Shaping a nanobody against a Pseudomonas Hpt domain

A histidine on one of the target's helices marks this site, and Hpt domains are known for using such a residue to relay phosphoryl groups. The target is an Hpt domain-containing protein from Pseudomonas aeruginosa, and the binder is a nanobody of 121 residues. All structures and outcomes here come from computer prediction, with nothing measured in an assay.

Target sequence: MTPDQMRDASLLELFRLEAEAQTQVLNAGLMALERSPTQADQLEACMRAAHSLKGAARIVGLDAGVRVAHVMEDCLVEAQDGRQC

Starting nanobody: QVQLVESGGGLVQAGGSLRLSCAASGYTDSILAMGWFRQAPGKEREGVAAMTLASGITLYADSVKGRFTISRDKGKNTVYLQMDSLKPEDTATYYCAAIEVDDGGFIIAHWGQGTQVTVSS

Folding the sequences together gives this model.
């Protein structure tokens, strides 16, 4: 079966809730990284949260949220490689 | 591509239970949610249950709330639909869906081939 493009009010609500949840996960993870900037587990968790936030924000049409999540994702990749953003 | 394999359908009497499984394989890293849709003969396909893969947030159709439960395996892209207190109106082909998003913000759904659930009175 091939993929379909669709917009569905129920799925929009689901992803709105997901975006809020992943924002909270990312906020908590970034605060933990302030105390311990080189923890690999915490960097990876923040990466997953940023990726999930970007996808959810795209679905619900929050363009600013997509741009913020993308920038955060790039910074976290740089931090995993030992570089500064 | 994402491949979805459903199992667990069958014939059951009203009031009975079934558990559907859906395993996702292939290019699964961009899947944001998985869920179940159903289609009875002559009717439009309708959403039944869905779950976001990062947060585990669930959504159910009003007609199945309290009777159906969506869940997932840890570490796998396998989701389940536990269907309790089944009614004849639950009779349908049940399809697993994996949900991702394109660059324009449109939802893209990948579908399984479906599994038949028949509830006799």
């Amino acid at each position: 079966m091939t993929p379909d493009q669709m917009r569905d009010a129920s799925l929009l609500e689901l992803f709105r809730l997901e975006a809020e949840a992943q924002t909270q996960v990312l906020n908590a993870g970034l605060m933990a990284l302030e105390r311990s900037p080189t923890q690999a587990d915490q960097l990876e968790a923040c990466m997953r949260a940023a990726h999930s936030l970007k996808g959810a924000a795209r679905i619900v049409g929050l363009d600013a949220g997509v741009r913020v999540a993308h920038v955060m994702e790039d910074c976290l990749v740089e931090a995993q490689d030992g570089r500064q953003c | 591509q994402v491949q979805l394999v459903e199992s667990g359908g069958g014939l059951v009497q009203a009031g009975g239970s079934l558990r559907l499984s859906c395993a996702a394989s292939g290019y699964t890293d961009s899947i944001l949610a998985m869920g179940w849709f159903r289609q009875a003969p002559g009717k439009e396909r309708e959403g039944v249950a869905a779950m976001t893969l990062a947060s585990g947030i669930t959504l159910y159709a009003d007609s199945v709330k309290g009777r159906f439960t969506i869940s997932r395996d840890k570490g796998k892209n396998t989701v389940y639909l536990q269907m309790d207190s089944l009614k004849p109106e639950d009779t349908a082909t049940y399809y697993c869906a994996a949900i991702e998003v394109d660059d324009g913000g449109f939802i893209i759904a990948h579908w399984g081939q479906g599994t038949q659930v028949t509830v006799s009175s």

Numbering runs sequentially along each chain, without an antibody scheme. The histidine is the target's His51, and the mostly helical site also includes nonpolar Leu14, Phe15, Leu17 and Ile59 and polar Glu18 and Gln22. Every change is made in the binder, and each variant is compared with the parent, the best design up to that point.

Would you expect A109R to help this binder engage the target? Yes, it is predicted to help. Ala109 in CDR3 forms a backbone hydrogen bond with the target's Asp4, whereas arginine finds no lasting partner. The binder repositions: its Asp29 meets the target's His51, and its Leu59 and Phe106 reach the target's Leu11, while Ile107 and Trp111 give up contacts. Any benefit seems to come from this rearrangement. The variant becomes the parent.

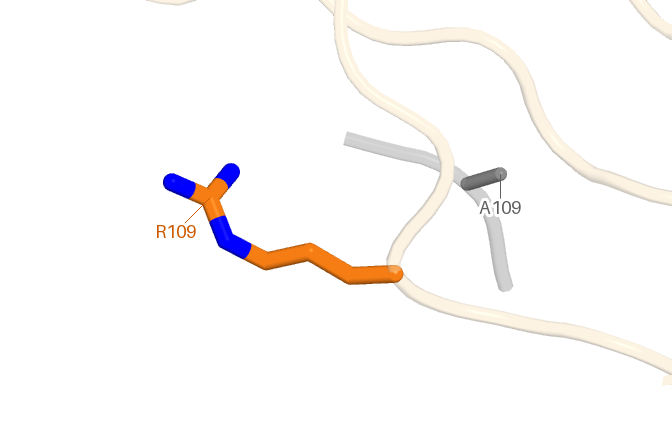
A109R, with the old binder overlaid on the new pose, shows the old side chain in gray and the new in orange, while target residues, blue in these close-ups, are too distant to appear. Throughout, dashed lines are the polar contacts of just the one model drawn; only those that persist from model to model count as bonds in the text.

Can you tell whether I57A damages the interface? Yes, predicted binding suffers. Ile57 in CDR2 rests against the target's Leu14 and Leu17, while alanine only grazes Leu14. The binder's nearby Ser55 also loses its hydrogen bond to the target's Gln22. A methyl group is probably too short to cover this nonpolar patch, and the parent stays.

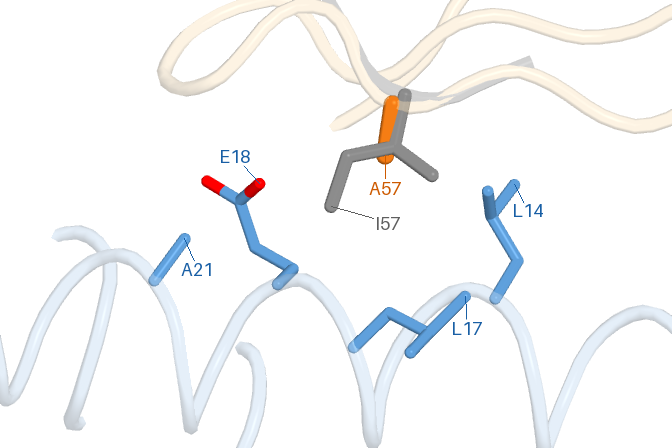
I57A beside the target's Leu14, Leu17, Glu18 and Ala21.

Does T52K make the binder less effective? Yes, it is predicted to be far less effective. Thr52 in CDR2 fits against the target's Leu14 and Glu18 and hydrogen bonds to that glutamate. With lysine, no reliable binding pose emerges. A positive charge might seem a good match for glutamate, but the long side chain probably cannot reproduce threonine's close fit.

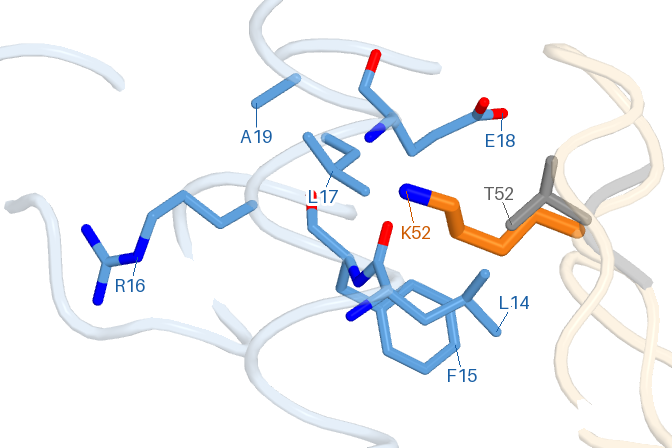
T52K, overlaid on the parent's pose, near the target's Leu14, Phe15, Leu17 and Glu18.

Is the variant with L32I and S55E going to bind worse? Yes, much worse in the prediction. In the parent, Leu32 of CDR1 touches the target's Phe15, Gly55 and Ile59, and Ser55 of CDR2 hydrogen bonds to the target's Glu18 and Gln22. The variant has no dependable pose. Placing a carboxylate beside Glu18 could cause repulsion, though this pair alone cannot show which change is responsible.

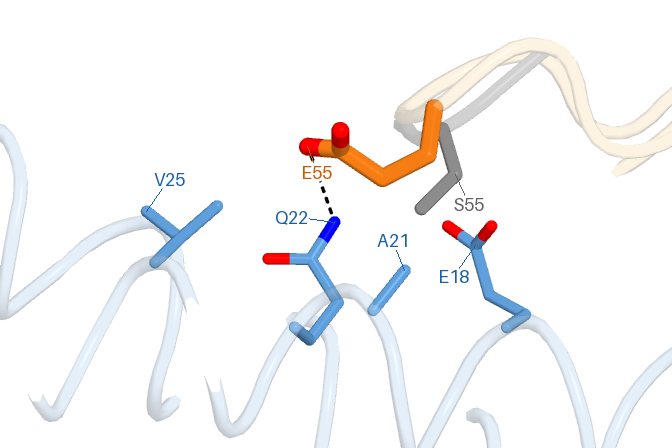
S55E near the target's Glu18, Ala21, Gln22 and Val25.

Would you expect L32Y with A33M to improve engagement? No, the pair is predicted to hinder it severely. The original Leu32 and Ala33 in CDR1 both lie against the target's Phe15, and enlarging them together leaves no credible pose. Crowding around that ring is a plausible cause, with either change or both at fault.

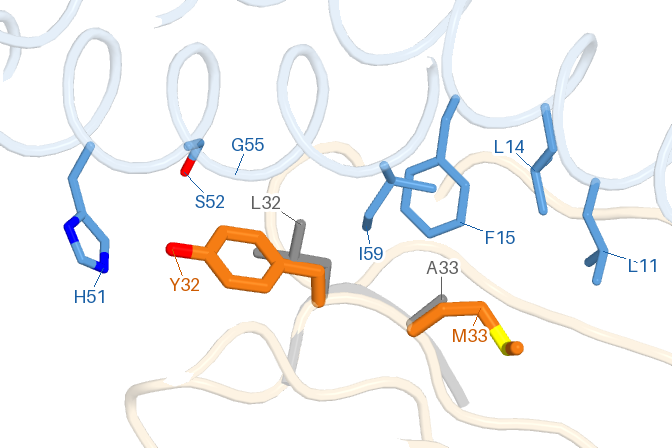
L32Y and A33M near the target's Leu14, Phe15, Gly55 and Ile59.

Do T52S and I57V harm the interface? Yes, predicted binding suffers badly. Each removes just one carbon from a CDR2 side chain that touches the target's Leu14, yet the model no longer places the binder with confidence. Serine retains a hydroxyl that could bond to the target's Glu18, so the combined loss of nonpolar surface may be the problem.

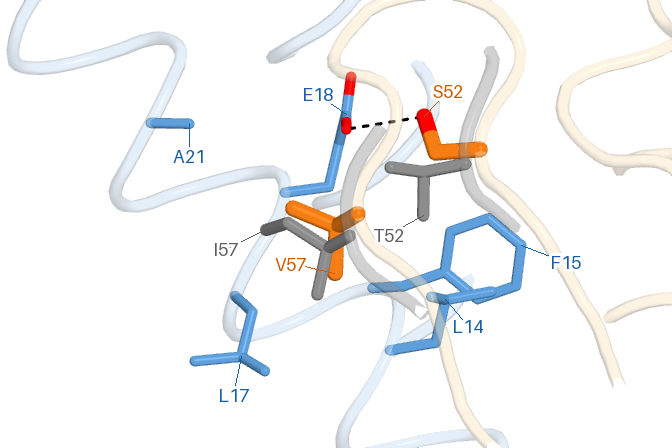
I57V and T52S beside the target's Leu14, Leu17 and Glu18.

Do A33P and T52I render the binder less effective? Yes, far less, according to the model, which finds no convincing pose. Isoleucine lacks the hydroxyl that Thr52 offers the target's Glu18. Proline, replacing the alanine beside the target's Phe15, constrains the backbone and removes its amide hydrogen. Either could upset the fit.

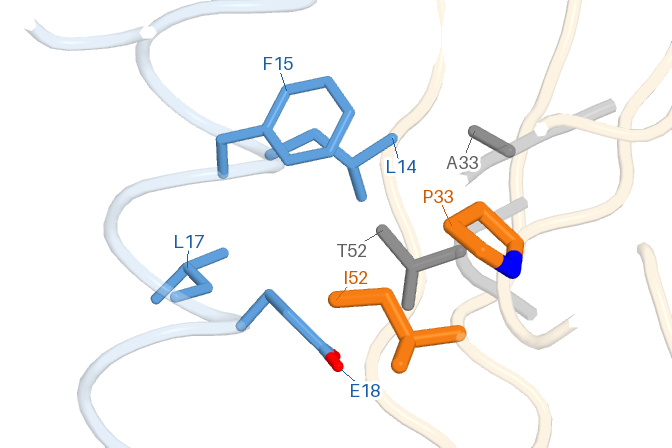
T52I and A33P near the target's Leu14, Phe15 and Glu18.

Will the variant carrying L32F and V101E bind worse? Yes, predicted binding is much poorer. Val101 in CDR3 leans on the target's Arg58 and Ile59, with the binder's Leu32 also touching that isoleucine. Glutamate might pair with the arginine, but no trustworthy pose results. A bulky ring at 32 or a partly buried charge at 101 could be the obstacle.

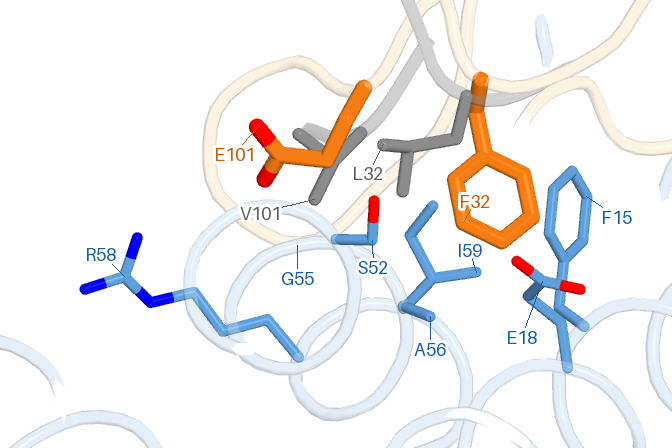
L32F and V101E near the target's Phe15, Gly55, Arg58 and Ile59.

Should T58P with G105A help the binder engage? No, a large setback is predicted. Threonine and proline at CDR2 position 58 both merely brush the target's Leu14. Gly105 in CDR3 skims the target's Arg58 and Ile59, and alanine keeps no steady contact. Elsewhere, Ile99 leaves the target's Phe15 as Phe106 arrives there, and Val101 leaves the target's Arg58. These exchanges hardly explain so large a loss, although both changes restrict backbone freedom. The parent still carries only A109R.

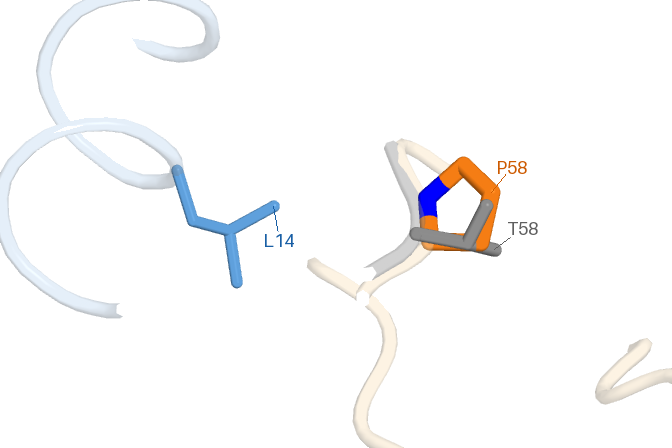
T58P beside the target's Leu14.

Can you tell whether L32I with R109V damages the interface? It does not, and predicted binding benefits. Ile32 keeps leucine's contacts with the target's Phe15 and Gly55 but lets go of Ile59. Valine at 109, like arginine, has no stable partner. The pose moves, so that the binder's Ser30 gains a backbone hydrogen bond to the target's His51, and Val101 trades the target's Arg58 and Ile59 for His51 and Gly55. The credit cannot be divided, but tolerance of Ile32 here points toward S55E as the earlier trouble. Both changes pass into the new parent.

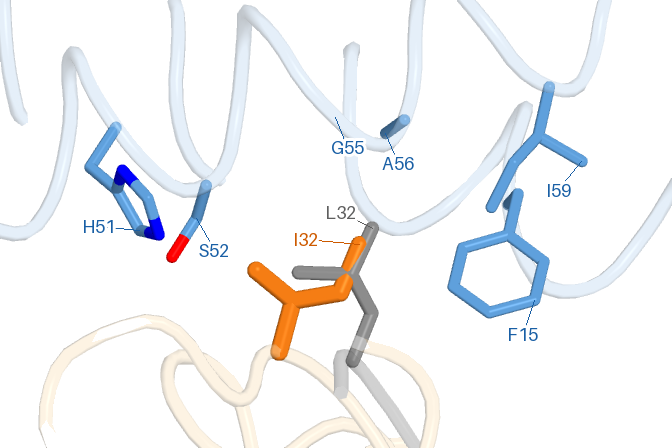
L32I among the target's Phe15, His51, Gly55 and Ile59.

Does S55Q make the binder less effective? Yes, far less effective in the prediction. Ser55 hydrogen bonds to the target's Glu18 and Gln22, reaching Glu18 through a backbone bond as well. Glutamine makes none of these bonds and simply lies against the target's Glu18 and Ala21, while the binder's Ala54 parts from Gln22. This spot appears to need serine's short reach as well as its polarity.

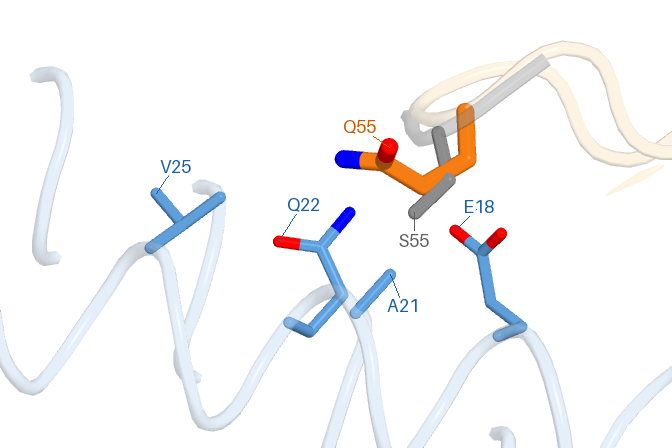
S55Q beside the target's Glu18, Ala21 and Gln22.

Is the variant with A33P and A54G going to bind worse? Yes, it is predicted to be much worse. Pro33 still touches the target's Phe15. In CDR2, Gly54 exchanges alanine's packing on the target's Gln22 for a backbone hydrogen bond to Glu18. The binder shifts, and its Ser30 and Val101 both leave the target's His51. Altered backbone preferences in either loop may be behind that movement.

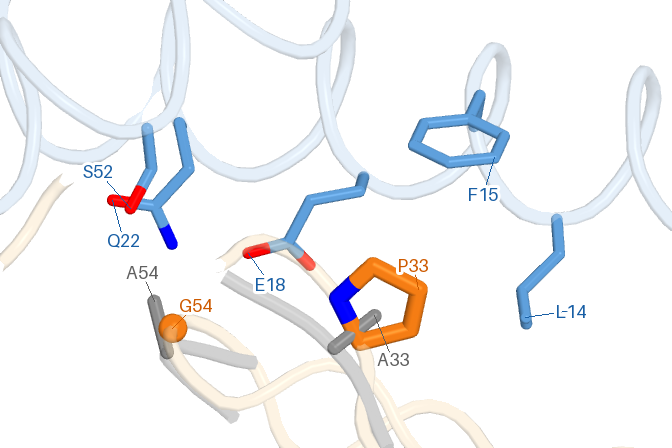
A54G and A33P near the target's Phe15, Glu18 and Gln22.

Would you expect S55A with I107T to aid engagement? No, they should hinder it greatly, by the model's account. Ala55 keeps the backbone bond to the target's Glu18 but has no hydroxyl for Glu18 or Gln22. Ile107 in CDR3 covers the target's Gly55, Arg58 and Ile59, whereas the smaller, more polar threonine scarcely reaches Ile59. Polar and nonpolar contacts disappear together, and both losses may count.

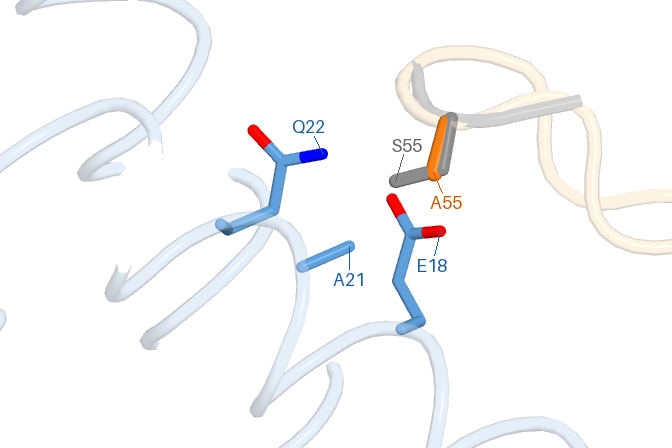
S55A facing the target's Glu18, Ala21 and Gln22.

Do S55T and I99V damage the interface? Yes, predicted binding suffers heavily. Thr55 retains a hydrogen bond to the target's Glu18 and presses against Ala21 and Gln22, but loses the backbone bond to Glu18 and the bond to Gln22. In CDR3, Val99 falls short of the target's Phe15, which isoleucine touches. New contacts elsewhere, including a Val101 backbone bond to the target's His51, do not appear to compensate. The parent is unchanged.

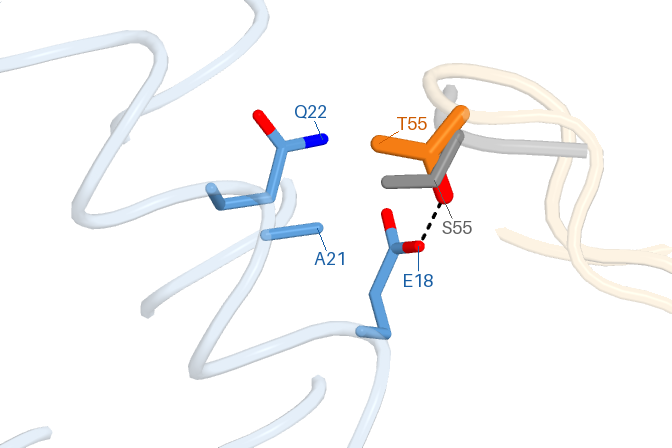
S55T against the target's Glu18, Ala21 and Gln22.

Do I57L and D103Y render the binder less effective? No, it is predicted to be more effective. Leu57 stays on the target's Leu17 and swaps Leu14 for Glu18. In CDR3, Tyr103 preserves aspartate's backbone hydrogen bond to the target's Lys54, then adds packing and a backbone bond with His70 and a hydrogen bond to Asp74. The binder's Ile32 does slip off the target's Phe15. Tyrosine's long ring and hydroxyl offer an appealing explanation, though neither change is tested alone. This variant becomes the parent.

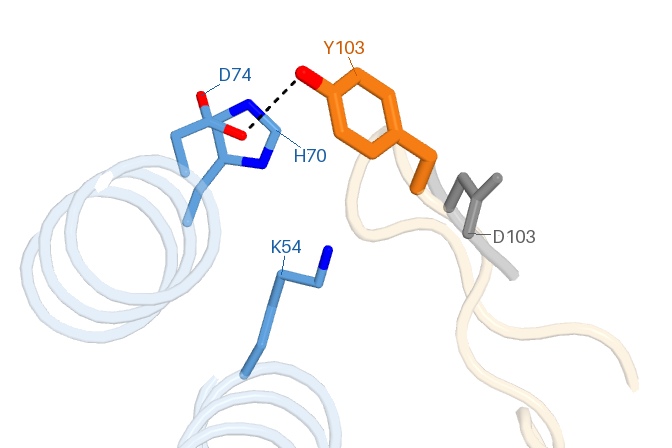
D103Y with the target's Lys54, His70 and Asp74.

Will the variant with D29E and S30G bind worse? No, it is predicted to bind about equally well. In CDR1, either acidic residue at 29 makes only glancing contact with the target's His51. Gly30 maintains serine's hydrogen bond to that histidine, which makes sense for a bond formed through the backbone. Val101 gains another backbone bond there with no clear benefit, and the parent is kept.

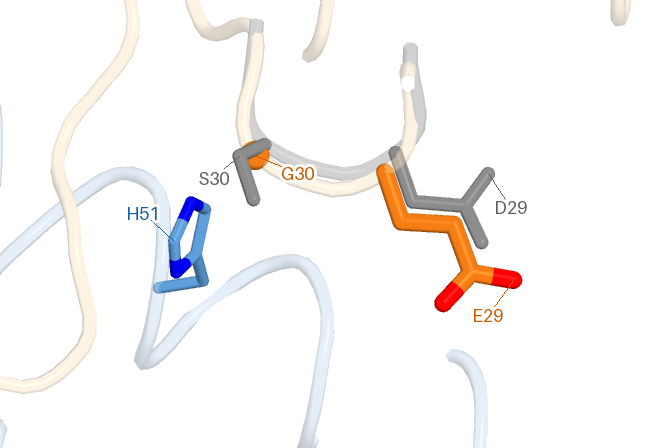
S30G and D29E next to the target's His51.

Would you expect L59A with I99L to help engagement? No, predicted engagement seems unaffected. Leu59 in CDR2 spans the target's Ser10, Leu11 and Leu14, and alanine holds on to Leu14 alone. Leu99 preserves the contact with the target's Phe15 and adds Met6. The changes may each be harmless or may offset one another, and neither is carried forward.

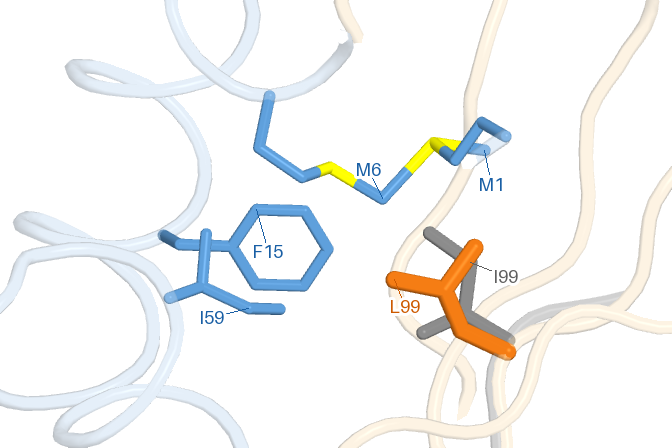
I99L near the target's Met6, Phe15 and Ile59.

The best design overall differs from the start by L32I, I57L, D103Y and A109V, with Val109 now touching the target's Met1. It is predicted to bind far better than the starting nanobody, although confidence in its modelled interface is only moderate.

Final nanobody: QVQLVESGGGLVQAGGSLRLSCAASGYTDSIIAMGWFRQAPGKEREGVAAMTLASGLTLYADSVKGRFTISRDKGKNTVYLQMDSLKPEDTATYYCAAIEVDYGGFIIVHWGQGTQVTVSS

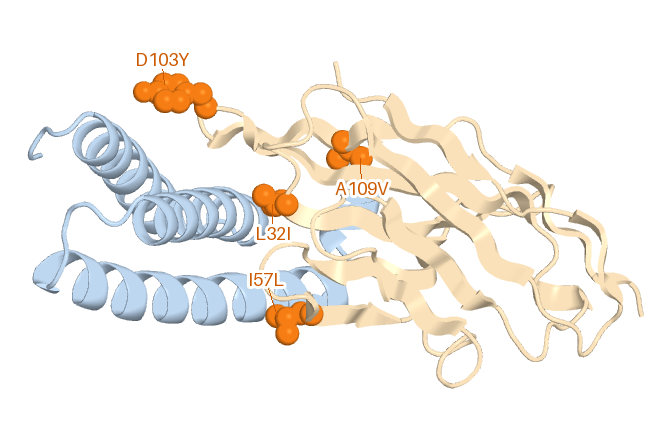
The final complex has the target in pale blue, the binder in pale orange and the side chains that differ from the start as orange spheres.

Against this target, the predictions favor small hydroxyl side chains in CDR2: Thr52 and Ser55 for the target's Glu18, with serine also bonding to Gln22. Around them they favor a close nonpolar fit, with leucine or isoleucine at 57 for the target's Leu17, alanine at 33 and isoleucine or leucine at 99 for its Phe15, and Ile107 over its Gly55, Arg58 and Ile59. Leucine or isoleucine suits position 32, and Val101 fits beside the target's His51. Backbone bonds to the target's His51, Lys54 and Arg58 complete the favored pose, with Tyr103 extending it to His70 and Asp74.

Binder positions 29, 30, 59 and 109 appear more forgiving. The clearest things to avoid, each predicted to hurt on its own, are long side chains at 52 or 55 and alanine at 57. Aromatic rings at 32, proline at 33 or 58, and trimming 99 or 107 also deserve caution, though that evidence comes only from paired changes.